Scientist: The binder covers a largely helical face of a RelE/ParE family toxin, along with part of a neighbouring strand. The target sequence is MFRLRIAAAARADMDSIADFIRRDNPVRAESFIEEVARKIETIAERPMSFPLRTDLEGSFRSALHGSYLVIFGVRDEEVVIARVVHGARDIENLL

The starting antibody Fv is VH: QVQLQQSRAELARPGASVKMSCKASGYTSTTQFLQWVKQRPGQALEWIGYIVILIGISKNNQKFKDKATLTADKSSSTAYMQLSSLTSDDSAVYYCARRRSRMSYWGQGTTLTVSS VL: DIVLTQSPAILSVTPGDSVSLSCRASQSVDFFIHWYQQRSHESPRLLITYRSILLSGIPSRFSGNGSGTDFTLNINSVETEDFGMYFCQQVGTLPLTFGGGTKLEIK

Predicted structure:
Amino acid sequence: MFRLRIAAAARADMDSIADFIRRDNPVRAESFIEEVARKIETIAERPMSFPLRTDLEGSFRSALHGSYLVIFGVRDEEVVIARVVHGARDIENLL
Amino acid sequence: QVQLQQSRAELARPGASVKMSCKASGYTSTTQFLQWVKQRPGQALEWIGYIVILIGISKNNQKFKDKATLTADKSSSTAYMQLSSLTSDDSAVYYCARRRSRMSYWGQGTTLTVSS
Amino acid sequence: DIVLTQSPAILSVTPGDSVSLSCRASQSVDFFIHWYQQRSHESPRLLITYRSILLSGIPSRFSGNGSGTDFTLNINSVETEDFGMYFCQQVGTLPLTFGGGTKLEIK
């Protein structure tokens, strides 16, 4: 298993998404966080099974969770979760 | 089977700090919300905050923002709570607990006694 | 903060009685109430989530209802293992406050 690091921006992304959801649906806000955490666990176990984003500079990969993407990189046997964003957003400007 | 094993009872002096632990084991142990709850003798439960061990997402009750610091070590599947500037009001049993839609898991509690 | 007021503070009953425990919120919490049981010298146990969803392994004699500000935990035909403290918690708005508790004791 790779070492896992969650970038400050990714943590902030998840907090912001959950806070937005919580305004209308506290149950879903909690489940969203737990679901993304499980996705991140899967990413850390097998990061290379997720597609490279050839539309992004660097060696970033993405994993789909619902309408959201978890954007991460792999370096020196470490997985770094860089961002968690809605799938329709322009990801280039966030990295 | 999911279990939450909490650290031993603590005896501390006023003004000191203590750090107690909650080791989570079993399926999905690091990806679910782990909450901390205070219970003074003969009194109601009081929510301190929660943390998700794997990703470090946490929220504190504002009442405890200067009292309790929630951290986690994902490699050991352990959540920590540090209580600072202890007073007799901090004497209580502290529980870690997780919530799931189908099951509830609570640690056995850590008793903190602050004596002058 | 949302204040939850539980009543009665103490409820003395004989096994076999059916009882209702009240939890009133200072403002609407929709259906976002959890109910916990705490037997003497034990950790709390979650019984019901989101007003009415019974957790796995909890006997069907427990049920919950209510909405908005007024919530009820019902125990149909109290058994000897049911004596102890019962707490409600609102889980819609941070901080996730608890009620003061109702002690269910043998008469």

Colleague: H: and L: mark heavy and light chain residues, numbered sequentially along each chain; unprefixed residues are the target's. Every structure and binding outcome here is computed, not measured.

Scientist: What happens with H:Leu54 to Tyr and H:Ile57 to Val?

Colleague: The pair is predicted to bind much more weakly. Originally H:Leu54 rests against Leu4 and Glu41, and H:Ile57 against Arg11. The variant has no reliable pose, so its contacts are unknown.

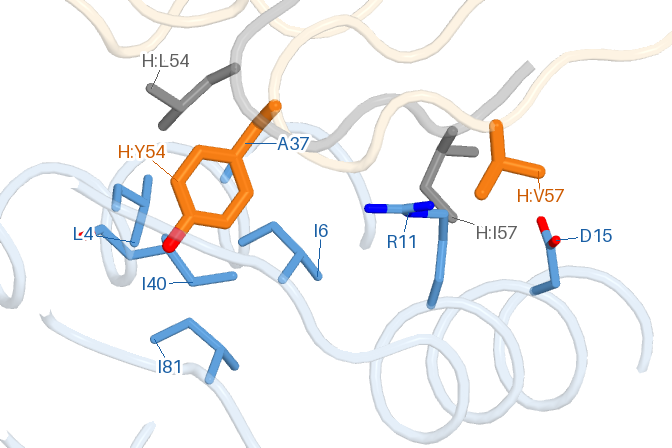
H:Leu54 to Tyr and H:Ile57 to Val, overlaid on the parent pose near Leu4 and Arg11, with old side chains gray, new ones orange and target residues blue. Dashes in these pictures mark polar contacts in a single prediction; the text counts only contacts that most of the models share.

Scientist: And H:Thr31 to Ile, H:Tyr50 to Gly, H:Ile55 to Thr and H:Arg99 to Ser?

Colleague: They are predicted to destabilize the complex greatly, leaving its geometry uncertain. They remove the side chains that hydrogen-bond to Arg22 and pair with Glu30. Threonine also puts a polar group where H:Ile55 meets hydrophobic Ile6, Met14, Ala37 and Ile40.

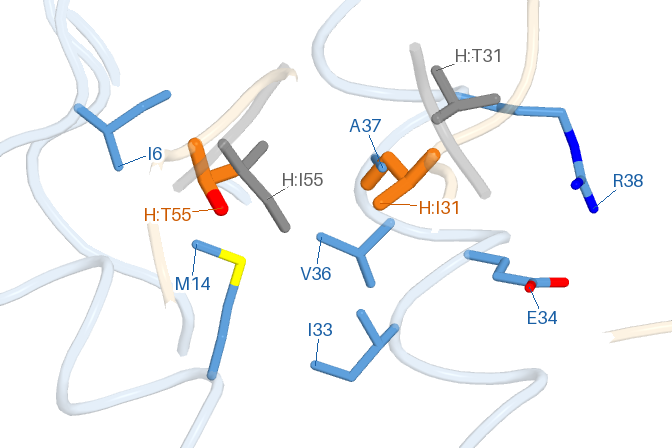
H:Ile55 to Thr and H:Thr31 to Ile, overlaid on the parent pose near Met14, Ala37 and Arg38.

Scientist: Next come H:Thr28 to Ile, H:Gln32 to Leu, H:Tyr50 to Phe and L:Phe32 to Leu.

Colleague: This step is predicted to be strongly deleterious, with no dependable pose. H:Tyr50 loses the hydroxyl available to Arg22, and the ring covering Pro26 and Val27 disappears. Either might matter.

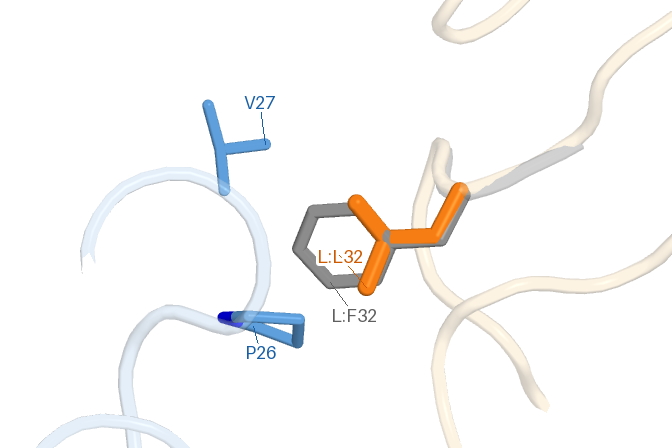
L:Phe32 to Leu, overlaid on the parent pose beside Pro26 and Val27.

Scientist: What about H:Ile55 to Thr with L:Tyr50 to Phe and L:Leu94 to Ser?

Colleague: Binding is predicted to be far weaker, and the placement is unresolved. In the parent, L:Tyr50 touches Val27 and L:Leu94 touches Arg22. Shrinking H:Ile55 and L:Leu94 plausibly sacrifices nonpolar contact.

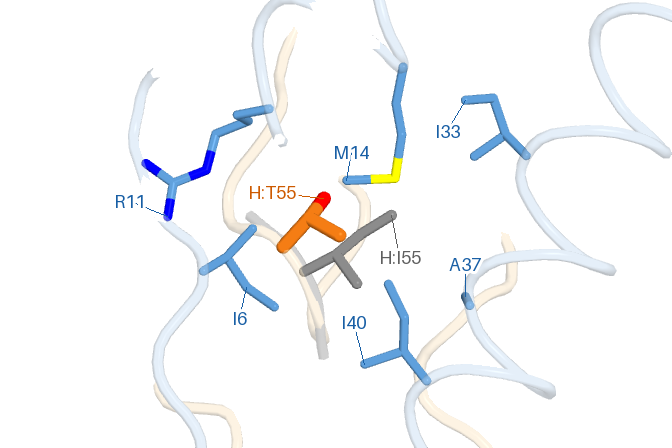
H:Ile55 to Thr, overlaid on the parent pose among Ile6, Met14 and Ile40.

Scientist: Suppose we take H:Thr31 to Tyr, H:Leu54 to Lys, H:Lys59 to Arg and L:Phe32 to Leu.

Colleague: That is predicted to destabilize the complex severely, again without a trustworthy pose. Tyrosine may crowd the spot H:Thr31 occupies against Ala37, Arg38 and Glu41, but no mutation is isolated. The starting design remains the parent sequence.

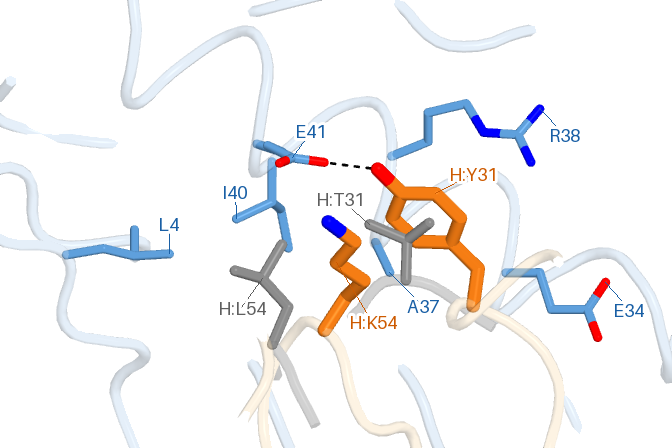
H:Thr31 to Tyr and H:Leu54 to Lys near Leu4, Arg38 and Glu41.

Scientist: How about H:Ile53 to Met, H:Arg100 to Asp and L:Leu96 to Lys?

Colleague: This variant is predicted to bind more tightly and becomes the parent sequence. L:Lys96 forms a salt bridge with Glu30, where leucine made no steady contact, while H:Arg99 loses its own bridge there. Neither heavy chain position steadily touches the target, before or after. Lysine may be Glu30's better-placed partner, though the three mutations share the credit.

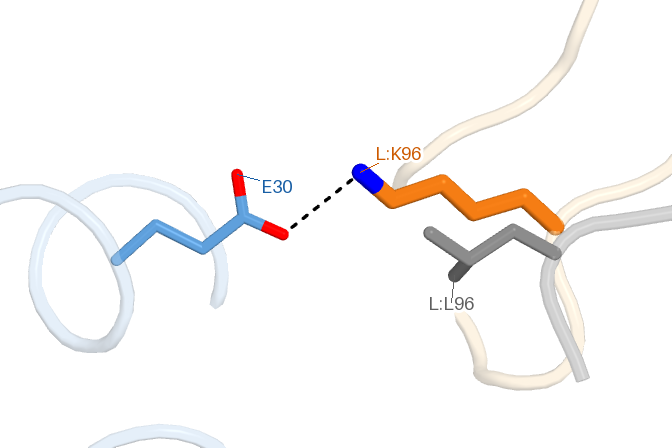
L:Leu96 to Lys beside Glu30.

Scientist: Then H:Leu54 to Ile, H:Ile55 to Thr and H:Lys59 to Tyr?

Colleague: They are predicted to be highly deleterious. H:Ile54 adds contact with Ala37 and Ile40, but H:Thr55 loses Ile6 and Ile40. H:Tyr59 leans on Arg22 and gives up the salt bridge to Asp19, and H:Phe33 loses its backbone hydrogen bond to Glu34. The new packing apparently cannot compensate.

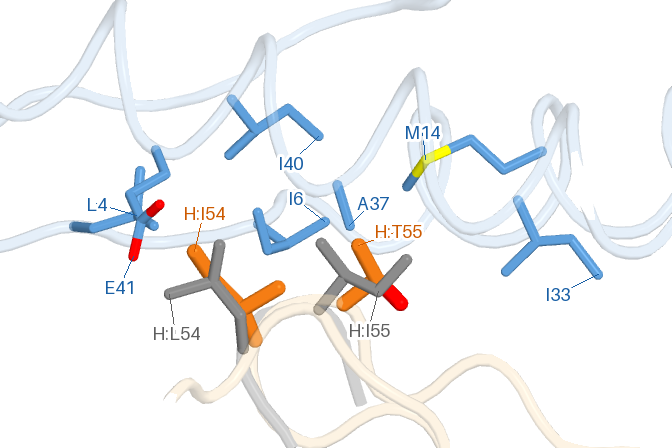
H:Ile55 to Thr and H:Leu54 to Ile near Ile6, Met14 and Ile40.

Scientist: What of H:Tyr50 to Phe, H:Leu54 to Phe, H:Gly56 to Tyr and L:Phe32 to Leu?

Colleague: Much weaker binding is predicted, with no clear pose. H:Gly56 sits beside Arg11, and adding rings at both H:54 and H:56 could crowd that loop.

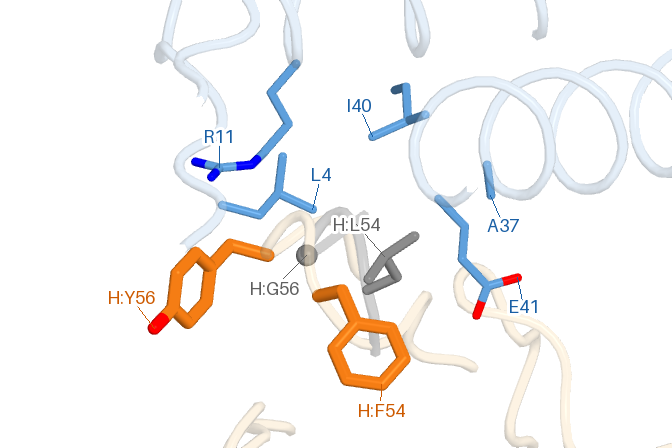
H:Leu54 to Phe and H:Gly56 to Tyr, overlaid on the parent pose near Leu4 and Arg11.

Scientist: And H:Phe33 to Ile with L:Phe32 to Trp?

Colleague: The pair is predicted to stabilize the complex and is carried forward. H:Ile33 keeps the packing on Glu30 and Glu34 and the backbone hydrogen bond to Glu34, but loses the target's Ile33. L:Trp32 covers Pro26 and Val27 as phenylalanine did. Its broader ring may fit better, though the contacts alone don't explain the gain.

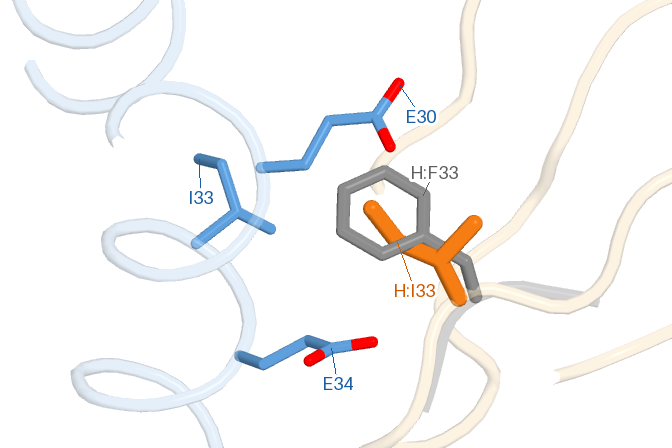
H:Phe33 to Ile beside Glu30, Ile33 and Glu34.

Scientist: What do H:Thr31 to Leu and L:Tyr50 to Ile do?

Colleague: They are predicted to bind more weakly. L:Ile50 still reaches Val27, but H:Leu31 only grazes Glu34, abandoning Ala37, Arg38 and Glu41. Despite new contacts from its neighbours, this suggests compact threonine fits that helix better.

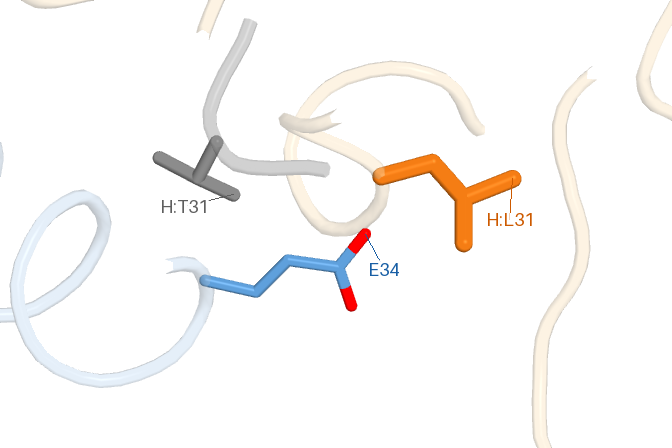
H:Thr31 to Leu near Glu34, with the parent overlaid on the new pose.

Scientist: Consider H:Ile33 to Glu and H:Leu54 to Glu.

Colleague: That step is predicted to be very deleterious, and no pose is convincing. The parent's side chains lie against Glu30, Glu34 and Glu41, so repulsion between acids is a likely cause.

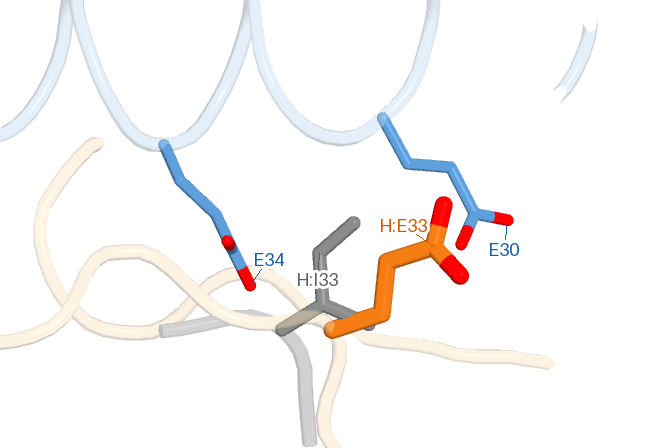
H:Ile33 to Glu, overlaid on the parent pose beside Glu30 and Glu34.

Scientist: What about H:Gln32 to Tyr and H:Tyr50 to Arg?

Colleague: These are predicted to destabilize the complex markedly. H:Tyr32 gains Arg38, but H:Arg50 merely brushes Asp15 and Ile33, forming no salt bridge. H:Thr31 loses Ala37 and Glu41, H:Ile33 loses Glu30, and L:Lys96 comes near the like-charged Arg22. The disturbance seems to spread beyond the mutated sites.

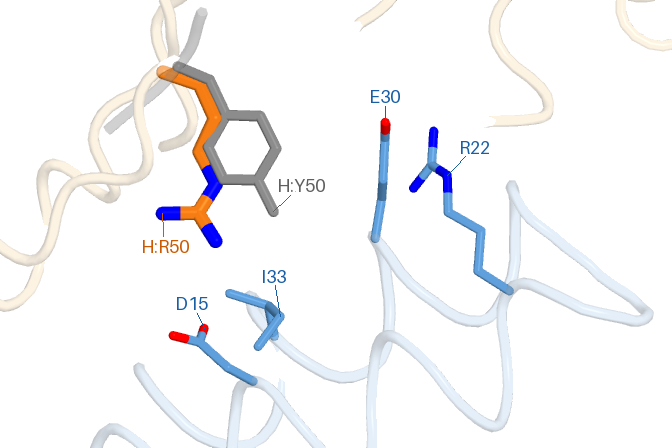
H:Tyr50 to Arg among Asp15, Arg22, Glu30 and Ile33.

Scientist: And H:Tyr50 to Asn, H:Ile55 to Phe and L:Gly92 to Ser?

Colleague: The variant is predicted to bind far more weakly and has no credible pose. H:Tyr50 and L:Gly92 make only glancing contacts in the parent, whereas H:Ile55 nestles into the hydrophobic patch, where a ring may not fit.

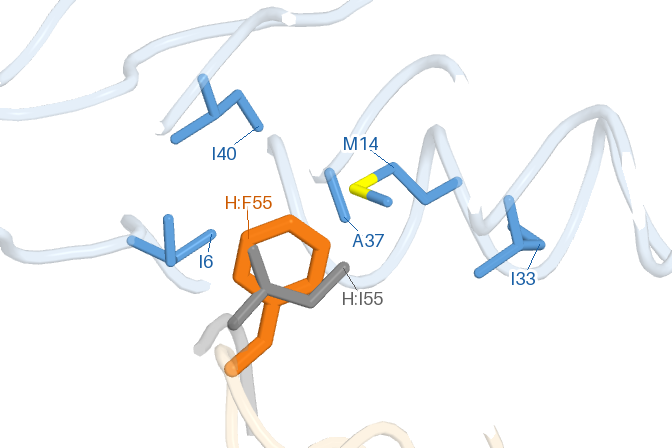
H:Ile55 to Phe, overlaid near Ile6, Met14, Ala37 and Ile40.

Scientist: How do H:Val52 to Asp, H:Ile57 to Val and H:Lys59 to Met fare?

Colleague: They are predicted to be strongly deleterious, and the binder shifts to another pose. H:Asp52 pairs with Arg46, H:Val57 loses Met14, and H:Met59 only skims Glu45. Removing the lysine's salt bridges to Asp15 and Asp19 while putting a charge near Ile33 and Ala37 may undo the original placement.

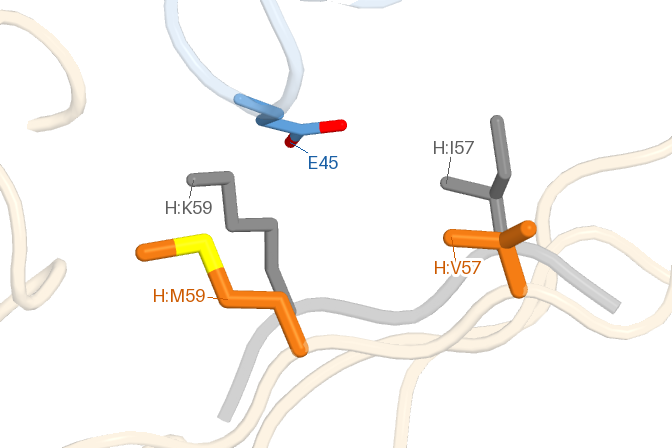
H:Lys59 to Met and H:Ile57 to Val, with Glu45 shown and the parent overlaid on the new pose.

Scientist: Take H:Thr30 to Leu, H:Ile57 to Tyr, L:Gly92 to Arg and L:Leu94 to Trp.

Colleague: Together they are predicted to be beneficial, giving a new parent sequence. H:Tyr57 trades contact with Met14 for packing on Asp15 and Ile33, plus a hydrogen bond to Asp15. L:Arg92 hydrogen-bonds to the backbone of Asp24, and L:Trp94 spans both Arg22 and Pro26. H:Leu30 makes no steady contact. These additions seem to outweigh L:Trp32 losing Pro26 and L:Tyr50 losing Val27.

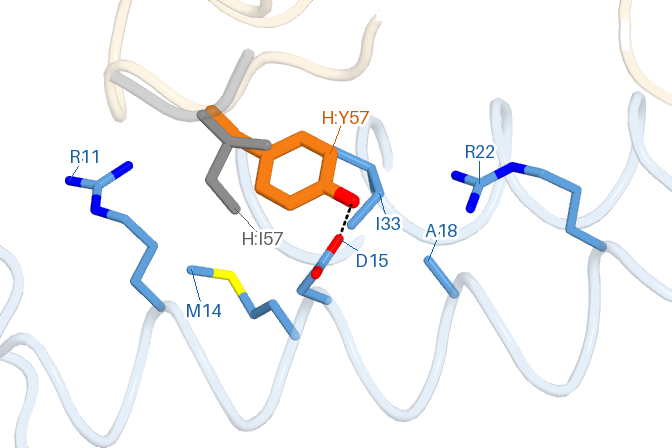
H:Ile57 to Tyr near Met14, Asp15 and Ile33.

Scientist: And H:Tyr57 to Phe, L:Arg92 to Gln and L:Thr93 to Lys?

Colleague: That variant is predicted to bind more weakly. H:Phe57 keeps the packing and adds Met14, but cannot hydrogen-bond to Asp15. L:Gln92 loses the bond to Asp24, L:Trp32 loses Asn25, and L:Lys93 only brushes Pro26, as threonine did. The lost hydrogen bonds probably matter, though their effects aren't separated.

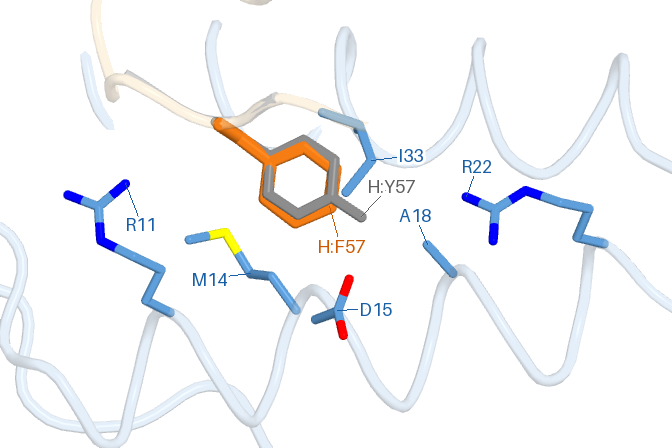
H:Tyr57 to Phe near Met14, Asp15 and Ile33.

Scientist: Which design comes out best overall?

Colleague: The parent sequence carrying H:Leu30, H:Ile33, H:Met53, H:Tyr57, H:Asp100, L:Trp32, L:Arg92, L:Trp94 and L:Lys96. It has a confidently modelled interface and is predicted to bind far more tightly than the start. Its sequence is VH: QVQLQQSRAELARPGASVKMSCKASGYTSLTQILQWVKQRPGQALEWIGYIVMLIGYSKNNQKFKDKATLTADKSSSTAYMQLSSLTSDDSAVYYCARRDSRMSYWGQGTTLTVSS VL: DIVLTQSPAILSVTPGDSVSLSCRASQSVDFWIHWYQQRSHESPRLLITYRSILLSGIPSRFSGNGSGTDFTLNINSVETEDFGMYFCQQVRTWPKTFGGGTKLEIK

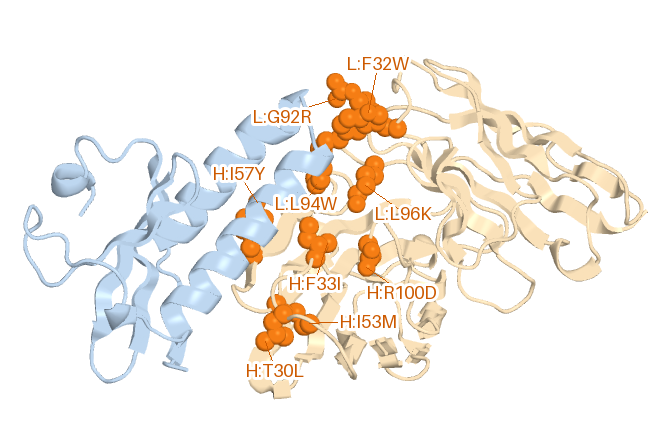
The final complex, with the target pale blue, the binder pale orange and side chains differing from the start as orange spheres.

Scientist: So what does this target want from a binder?

Colleague: The predictions favor aliphatic H:Leu54 and H:Ile55 on the patch formed by Leu4, Ile6, Met14, Ala37 and Ile40, with compact H:Thr31 and H:Ile33 along the adjoining helix. The acids suit complementary partners: H:Lys59 for Asp15 and Asp19, L:Lys96 for Glu30, and the H:Tyr57 hydroxyl for Asp15. From Arg22 to Val27, they favor broad rings at L:32 and L:94 and a hydrogen-bond donor at L:92.

They disfavor acids facing the glutamates, polar or aromatic replacements at H:54 and H:55, bulk at H:31, and losing H:Lys59 or H:Tyr50. Every step combines mutations, so these preferences for individual positions remain inferences.